Q: A phenylalanine sits in a loop at this site on a 4'-phosphopantetheinyl transferase domain-containing protein from unclassified Candidatus Omnitrophota.

The target is: MISNGVDLIELKKAKNIYRAHKRCLDSFFSLQEIAYIQKSRNAHERFAILLAAKESVFKAVCRLETGLSVFKDIEVVLERGNYFSVKFSGLSKKPKVAFSIIKNKKYVVVQCVGT

The starting 94-residue minibinder is: MTEAKRKARRIIRFALDIAPEMARDIGVPREIIEGQLERLLDEVEHGGENLDLKRVIQKVLEFLFLFYVHTDSPEMKRKAQRKMEVLRRMKEEL

The two are predicted to dock like this:
Amino acid sequence: MISNGVDLIELKKAKNIYRAHKRCLDSFFSLQEIAYIQKSRNAHERFAILLAAKESVFKAVCRLETGLSVFKDIEVVLERGNYFSVKFSGLSKKPKVAFSIIKNKKYVVVQCVGT
Amino acid sequence: MTEAKRKARRIIRFALDIAPEMARDIGVPREIIEGQLERLLDEVEHGGENLDLKRVIQKVLEFLFLFYVHTDSPEMKRKAQRKMEVLRRMKEEL
Repeated sequence: MISNGVDLIELKKAKNIYRAHKRCLDSFFSLQEIAYIQKSRNAHERFAILLAAKESVFKAVCRLETGLSVFKDIEVVLERGNYFSVKFSGLSKKPKVAFSIIKNKKYVVVQCVGT
Repeated sequence: MTEAKRKARRIIRFALDIAPEMARDIGVPREIIEGQLERLLDEVEHGGENLDLKRVIQKVLEFLFLFYVHTDSPEMKRKAQRKMEVLRRMKEEL
């Protein structure tokens, strides 16, 4: 079965959300993800990328794996070569996903396909 | 029934009460959110001594955060944020 998820997040909105939650990011993000976000001068942009990515992955796989949590069970990892991959935790069989990210000055769009 | 179990039931039922709004604003099929929340409620109601309340609380926190991200209602954003703060405290005390 093939499923997809798409998410768009406005960077202005992401900035407000980041400001409101930056002291409790560990509620939803892994230490590795937090380090990636907070080491940037534009932390809210990295936050928007990871937020849109995690949400798009969830939307793509939520019908395939109904027990999956949106944030703690889905970790977005920056790999060598400047691409992102996804780790799933707490699953015996891991969905296969592919996603792409488009970002400009106003928003981030992530599309994810899962099987 | 323990005090923690009663609190978890109340929180899940609150989230379940607004599941249609969550589904609409997050953009996920309503049956997914309702089904996950109803399953959590069943786990709490039928859970034994080894009920994993941290996991239950975490799942409700994550749906509240998604709702917070996507809702256009400032009132609902404030309400979701306050509930997330209560749930974080509850989880830390376990």

How do they meet?

A: The binder's third helix lies against that residue, target F71, and the neighbouring helices. Every structure here is a model, and every binding outcome a prediction rather than a measurement.

Q: Round 1 makes E62L, H70N and R88L. Binder E62 hydrogen-bonds to the backbone of target V70, F71 and K72, H70 bonds to target E55, and R88 rests on target C24. Does this hurt or help?

A: It is predicted to hurt badly. No reliable pose emerges, perhaps partly because leucine cannot replace glutamate's hydrogen bonds.

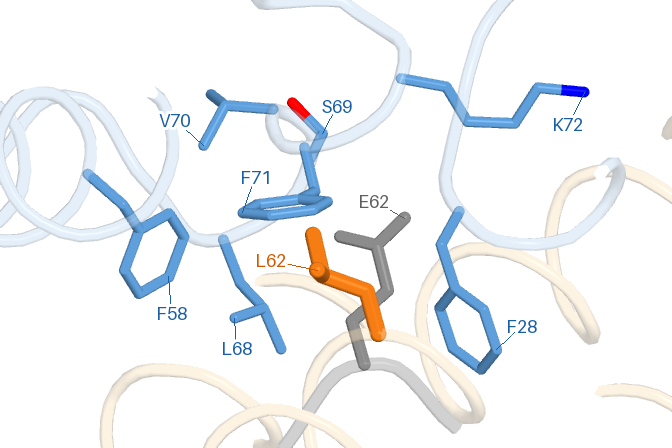
E62L near target V70, F71 and K72, with the old side chain gray, the new orange and target residues blue. Here and below, any dashes link polar atoms that lie close in one sampled model; the text goes by what most predictions agree on, which may be fewer bonds.

Q: Round 2 makes P29T, F65Q and H70Y. P29 touches target R63, F65 nestles among target I17, H21, F28 and F71, and H70 meets target E55. Does the binder attach better?

A: No, far less well in the model. Its placement is uncertain; glutamine may suit that oily pocket poorly.

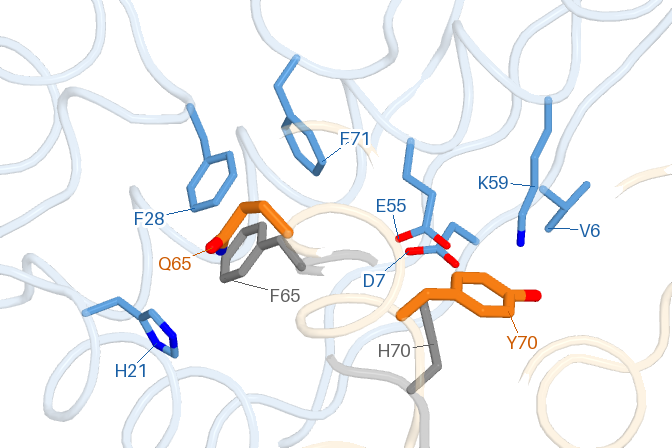
H70Y and F65Q overlaid on the earlier pose, near target F28, E55 and F71.

Q: Round 3 makes L66D, V69D and R88Q. L66 contacts target E55 and V70, and V69 covers target I17 and L51. Is affinity lost?

A: Yes, predicted affinity falls steeply. No convincing complex forms, plausibly because burying carboxylates is costly.

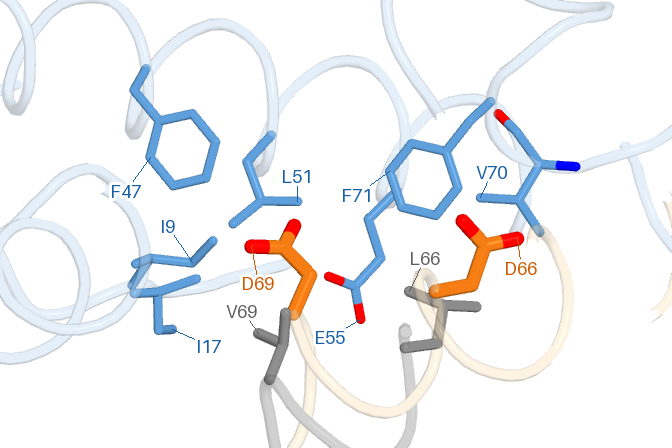
V69D and L66D overlaid on the earlier pose, near target I17, L51 and E55.

Q: Round 4 makes Q36M, K59E and E62D. All three originals bond to the target loop's backbone, Q36 at T66 and binder K59 at G67. Does it bind less well?

A: No, about as well by prediction, so the start stays. D62 still bonds to target F71, which may suffice, while E59 meets target S69 and M36 grazes target F58.

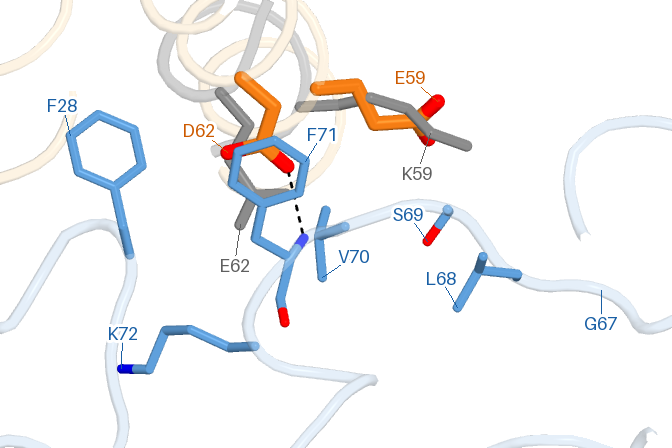
E62D and K59E beside target G67, S69 and F71.

Q: I only want improvements. Does round 5, with L66M, Y68S and Q81W, qualify? L66 adjoins target V70, Y68 covers target I17 and H21, and Q81 brushes target A20.

A: It doesn't; predicted binding goes down. M66 reaches target L51 and W81 covers target A20 and H21, but S68 hardly reaches target I17. Losing the tyrosine ring may outweigh the gains.

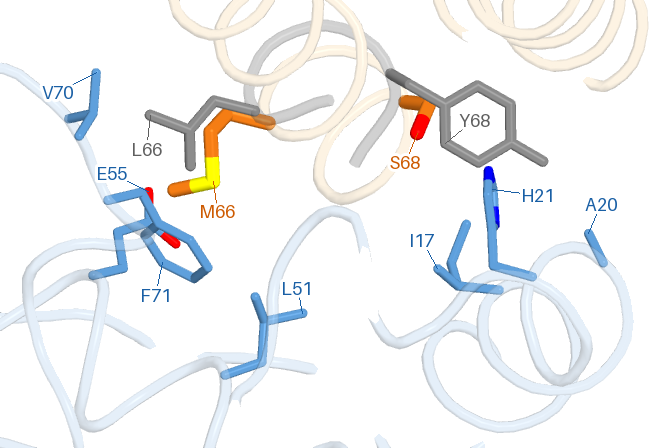
L66M and Y68S near target I17, H21 and L51.

Q: Round 6 makes L61Q and R88A, where L61 skims target F28 and R88 touches target C24. Hurt or help?

A: It hurts predicted binding greatly. Q61 still skims F28, but A88 loses contact, suggesting this edge needs covering.

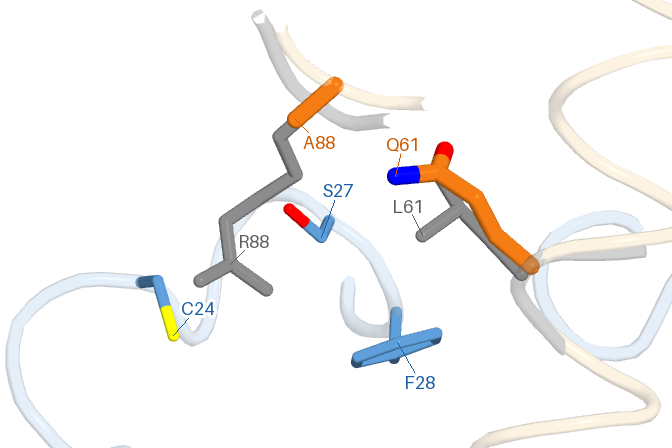
R88A and L61Q beside target C24, S27 and F28.

Q: Round 7 makes R39S, L61F and E62K. R39 bonds to target T66's backbone, along the loop that E62 holds. Is attachment better?

A: No, it is expected to be much weaker. There is no dependable pose; lysine probably cannot satisfy backbone NH groups as a carboxylate does.

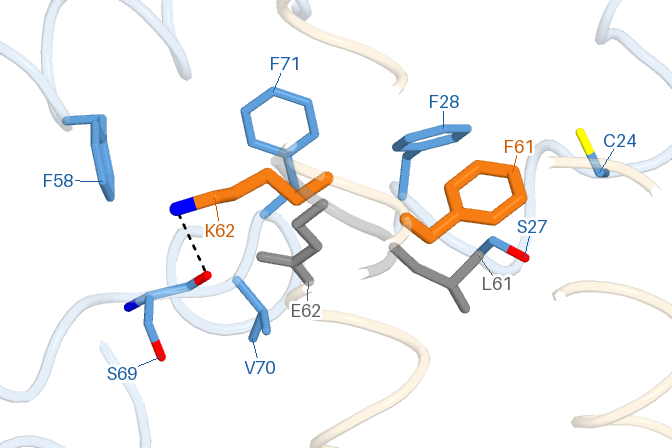
E62K and L61F near target F28, V70 and F71.

Q: Round 8 makes L61I, E62D and V69L, at positions facing target F28, F71 and I17. Does it lose affinity?

A: Yes, computed affinity drops. I61 rests on target F28, but D62 keeps only its bond to target F71, and the backbone bond from position 69 to target K13 disappears. Those losses may add up.

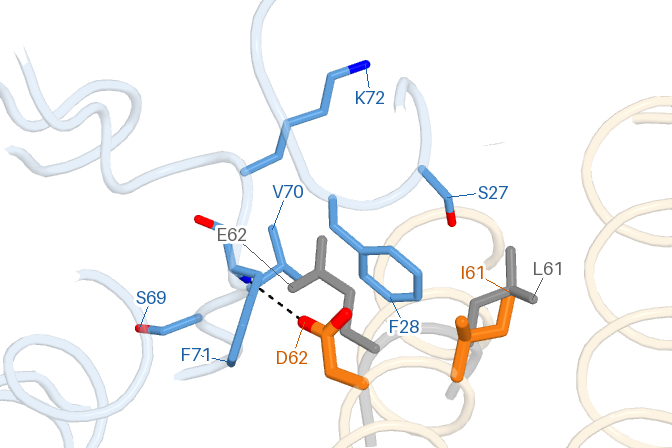
E62D and L61I beside target F28 and F71.

Q: Round 9 makes I32F and Q81Y. I32, in helix 2, touches target C62; Q81, in helix 4, brushes target A20. Does it bind less well?

A: No, it is predicted to bind better, and becomes the best design so far. F32 spans target F58 and C62, while Y81 covers target A20 and H21 and bonds to A20's backbone. Either ring, or both, may help by filling unused space.

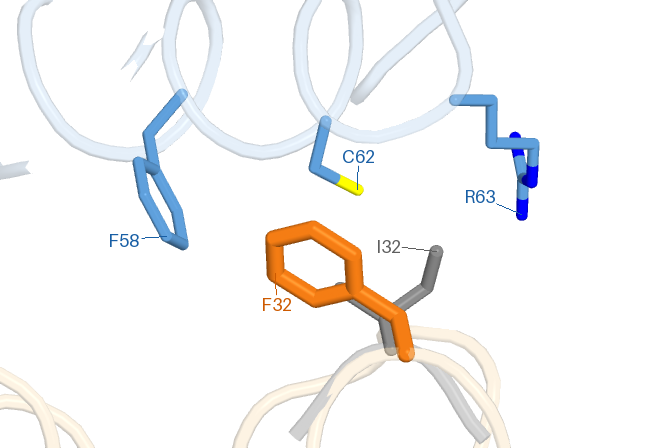
I32F beside target F58, C62 and R63.

Q: Round 10 adds I26T, R55E and Y68L to that design. I26 has a backbone bond with target K59, R55 has no lasting contact, and Y68 covers target I17 and H21. Does it qualify as an improvement?

A: It doesn't; modelled binding plunges. With no trustworthy pose, the missing ring is only one possible cause.

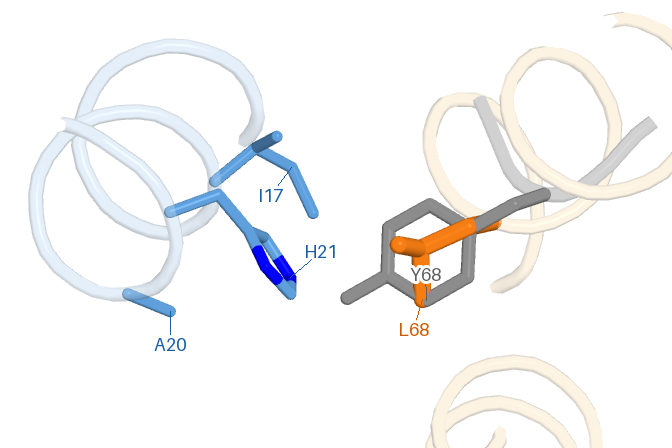
Y68L near target I17, A20 and H21.

Q: Round 11 makes F32E and L61F. F32 spans target F58 and C62, and L61 now leans on target F28. Hurt or help?

A: It hurts severely in the prediction. The binder shifts, and E32 loses contact while F61 stays on F28. A charge probably suits the nonpolar F58 patch poorly.

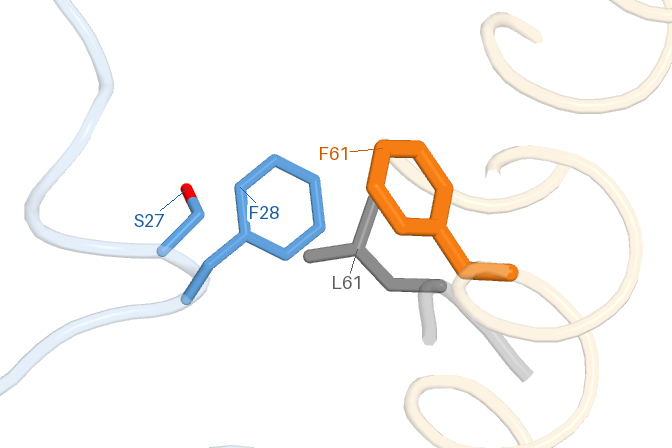
L61F beside target S27 and F28.

Q: Round 12 makes T2S, P29E and Q36M. P29, in a loop, touches target R63; T2 and Q36 currently hold nothing steadily. Does it attach better?

A: Yes, predicted attachment improves, and all three mutations carry forward. E29 forms a salt bridge with target R63, M36 grazes target T66, and S2 stays clear. The charge pair is the likeliest reason, though it is not isolated.

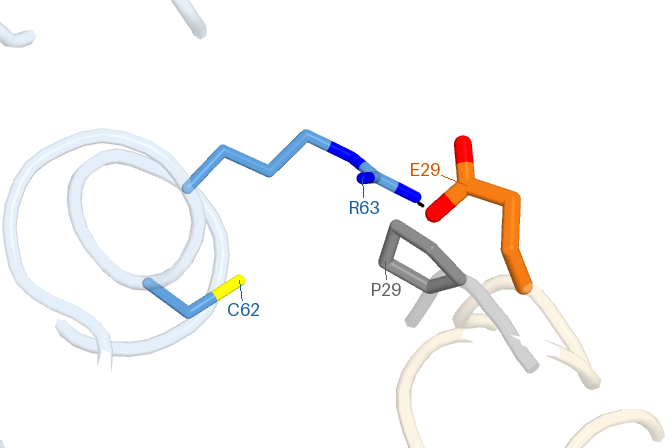
P29E beside target C62 and R63.

Q: Round 13 makes M36L and L61F, at those contacts with target T66 and F28. Is affinity lost?

A: Yes, a large loss is predicted. L36 touches nothing steadily and F61 spreads onto target S27, while binder F65 loses target H21 and F71. The bulkier ring may disturb the helix's seating.

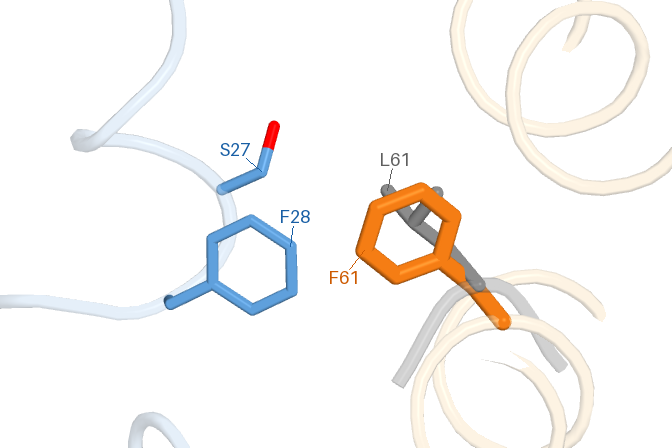
L61F against target S27 and F28.

Q: Round 14 makes K59E, E62D and Y81Q. Binder K59 skims the target loop, E62 grips it, and Y81 covers target A20 and H21. Does it bind less well than the best design so far?

A: Yes, far less well by prediction. E59 meets target S69 and V70, D62 bonds only to target F71, and Q81 scarcely reaches target A20. Since round 4 tolerates the first two mutations, suspicion falls on Y81Q, although the background differs.

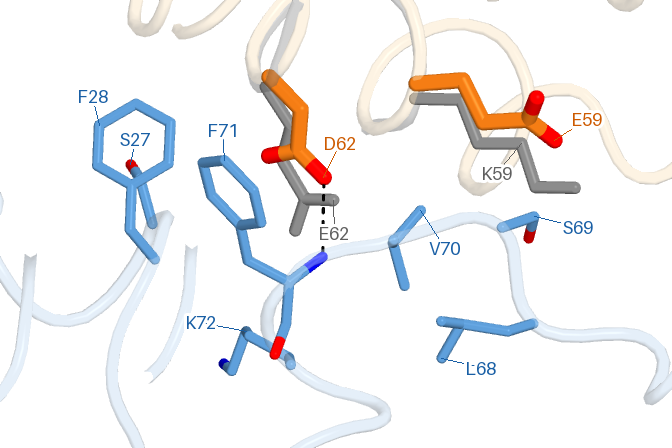
E62D and K59E near target S69, V70 and F71.

Q: Round 15 makes K59E, L66I and R88F. Binder K59 skims the loop, L66 contacts target E55, V70 and F71, and R88 touches target C24. Does it qualify?

A: It doesn't; expected binding falls sharply. E59 gains target V70 as I66 loses it, and F88 moves to target S27 and F28. The contacts don't single out a cause.

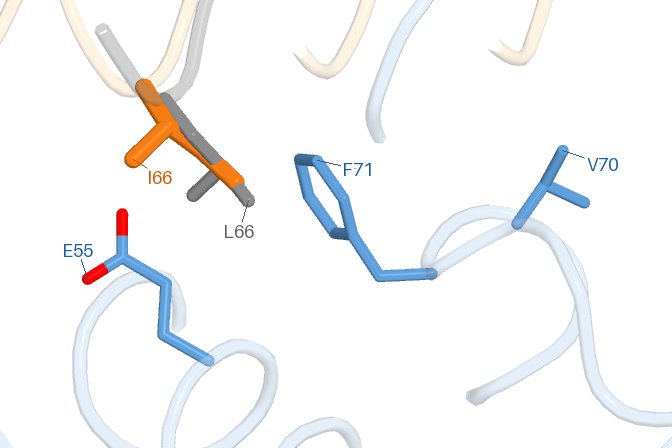
L66I beside target E55, V70 and F71.

Q: Round 16 makes E29D, F32E and F63I. E29 pairs with target R63, and both phenylalanines lean on target F58. Hurt or help?

A: It hurts predicted binding. None of the replacements keeps steady contact, probably because D29 and I63 fall short and E32 is too polar.

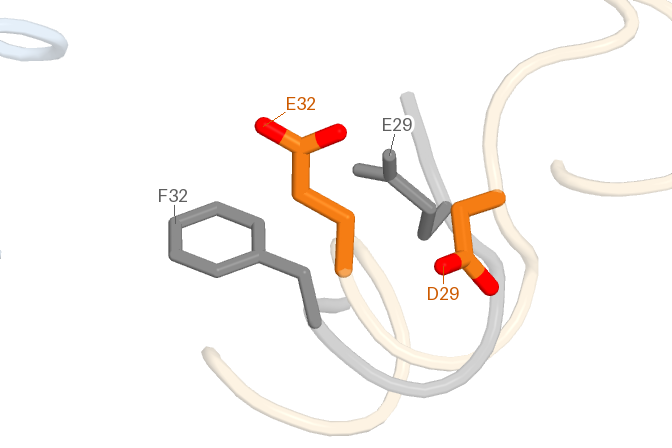
F32E and E29D, with the old binder overlaid on the new pose and no target residue close enough to draw.

Q: Which design is best overall?

A: Round 12's, carrying T2S, P29E, I32F, Q36M and Q81Y. It is predicted to bind far better than the start, with a confidently modelled interface.

Its sequence is: MSEAKRKARRIIRFALDIAPEMARDIGVEREFIEGMLERLLDEVEHGGENLDLKRVIQKVLEFLFLFYVHTDSPEMKRKAYRKMEVLRRMKEEL

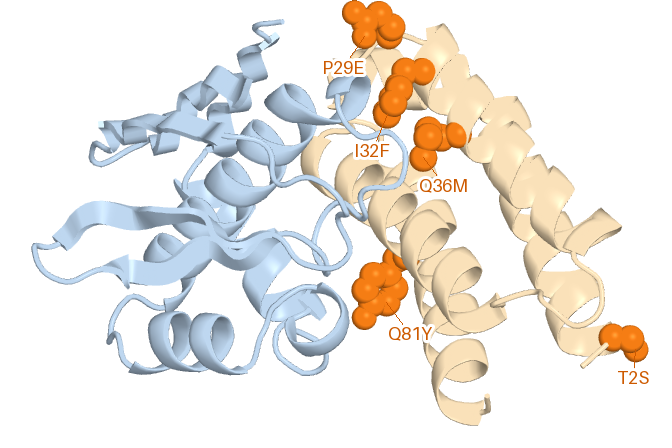
The final complex, with the target pale blue, the binder pale orange and side chains differing from the start as orange spheres.

Q: What does this target want from a binder?

A: The predictions favor a third helix with a carboxylate at 62, preferably glutamate, for the backbone of target V70 to K72. Around it belong nonpolar L61, F63, F65, L66 and V69, with Y68 over target I17 and H21, and H70 bonding to target E55. At the edges, they favor glutamate at 29 for target R63, aromatics at 32 and 81 for target F58 and H21, and R88 against target C24.

They disfavor charged or polar replacements in the nonpolar patches, leucine or lysine at 62, phenylalanine at 61, and replacing Y68 or R88. Because the mutations come in groups, each single-position preference remains an inference.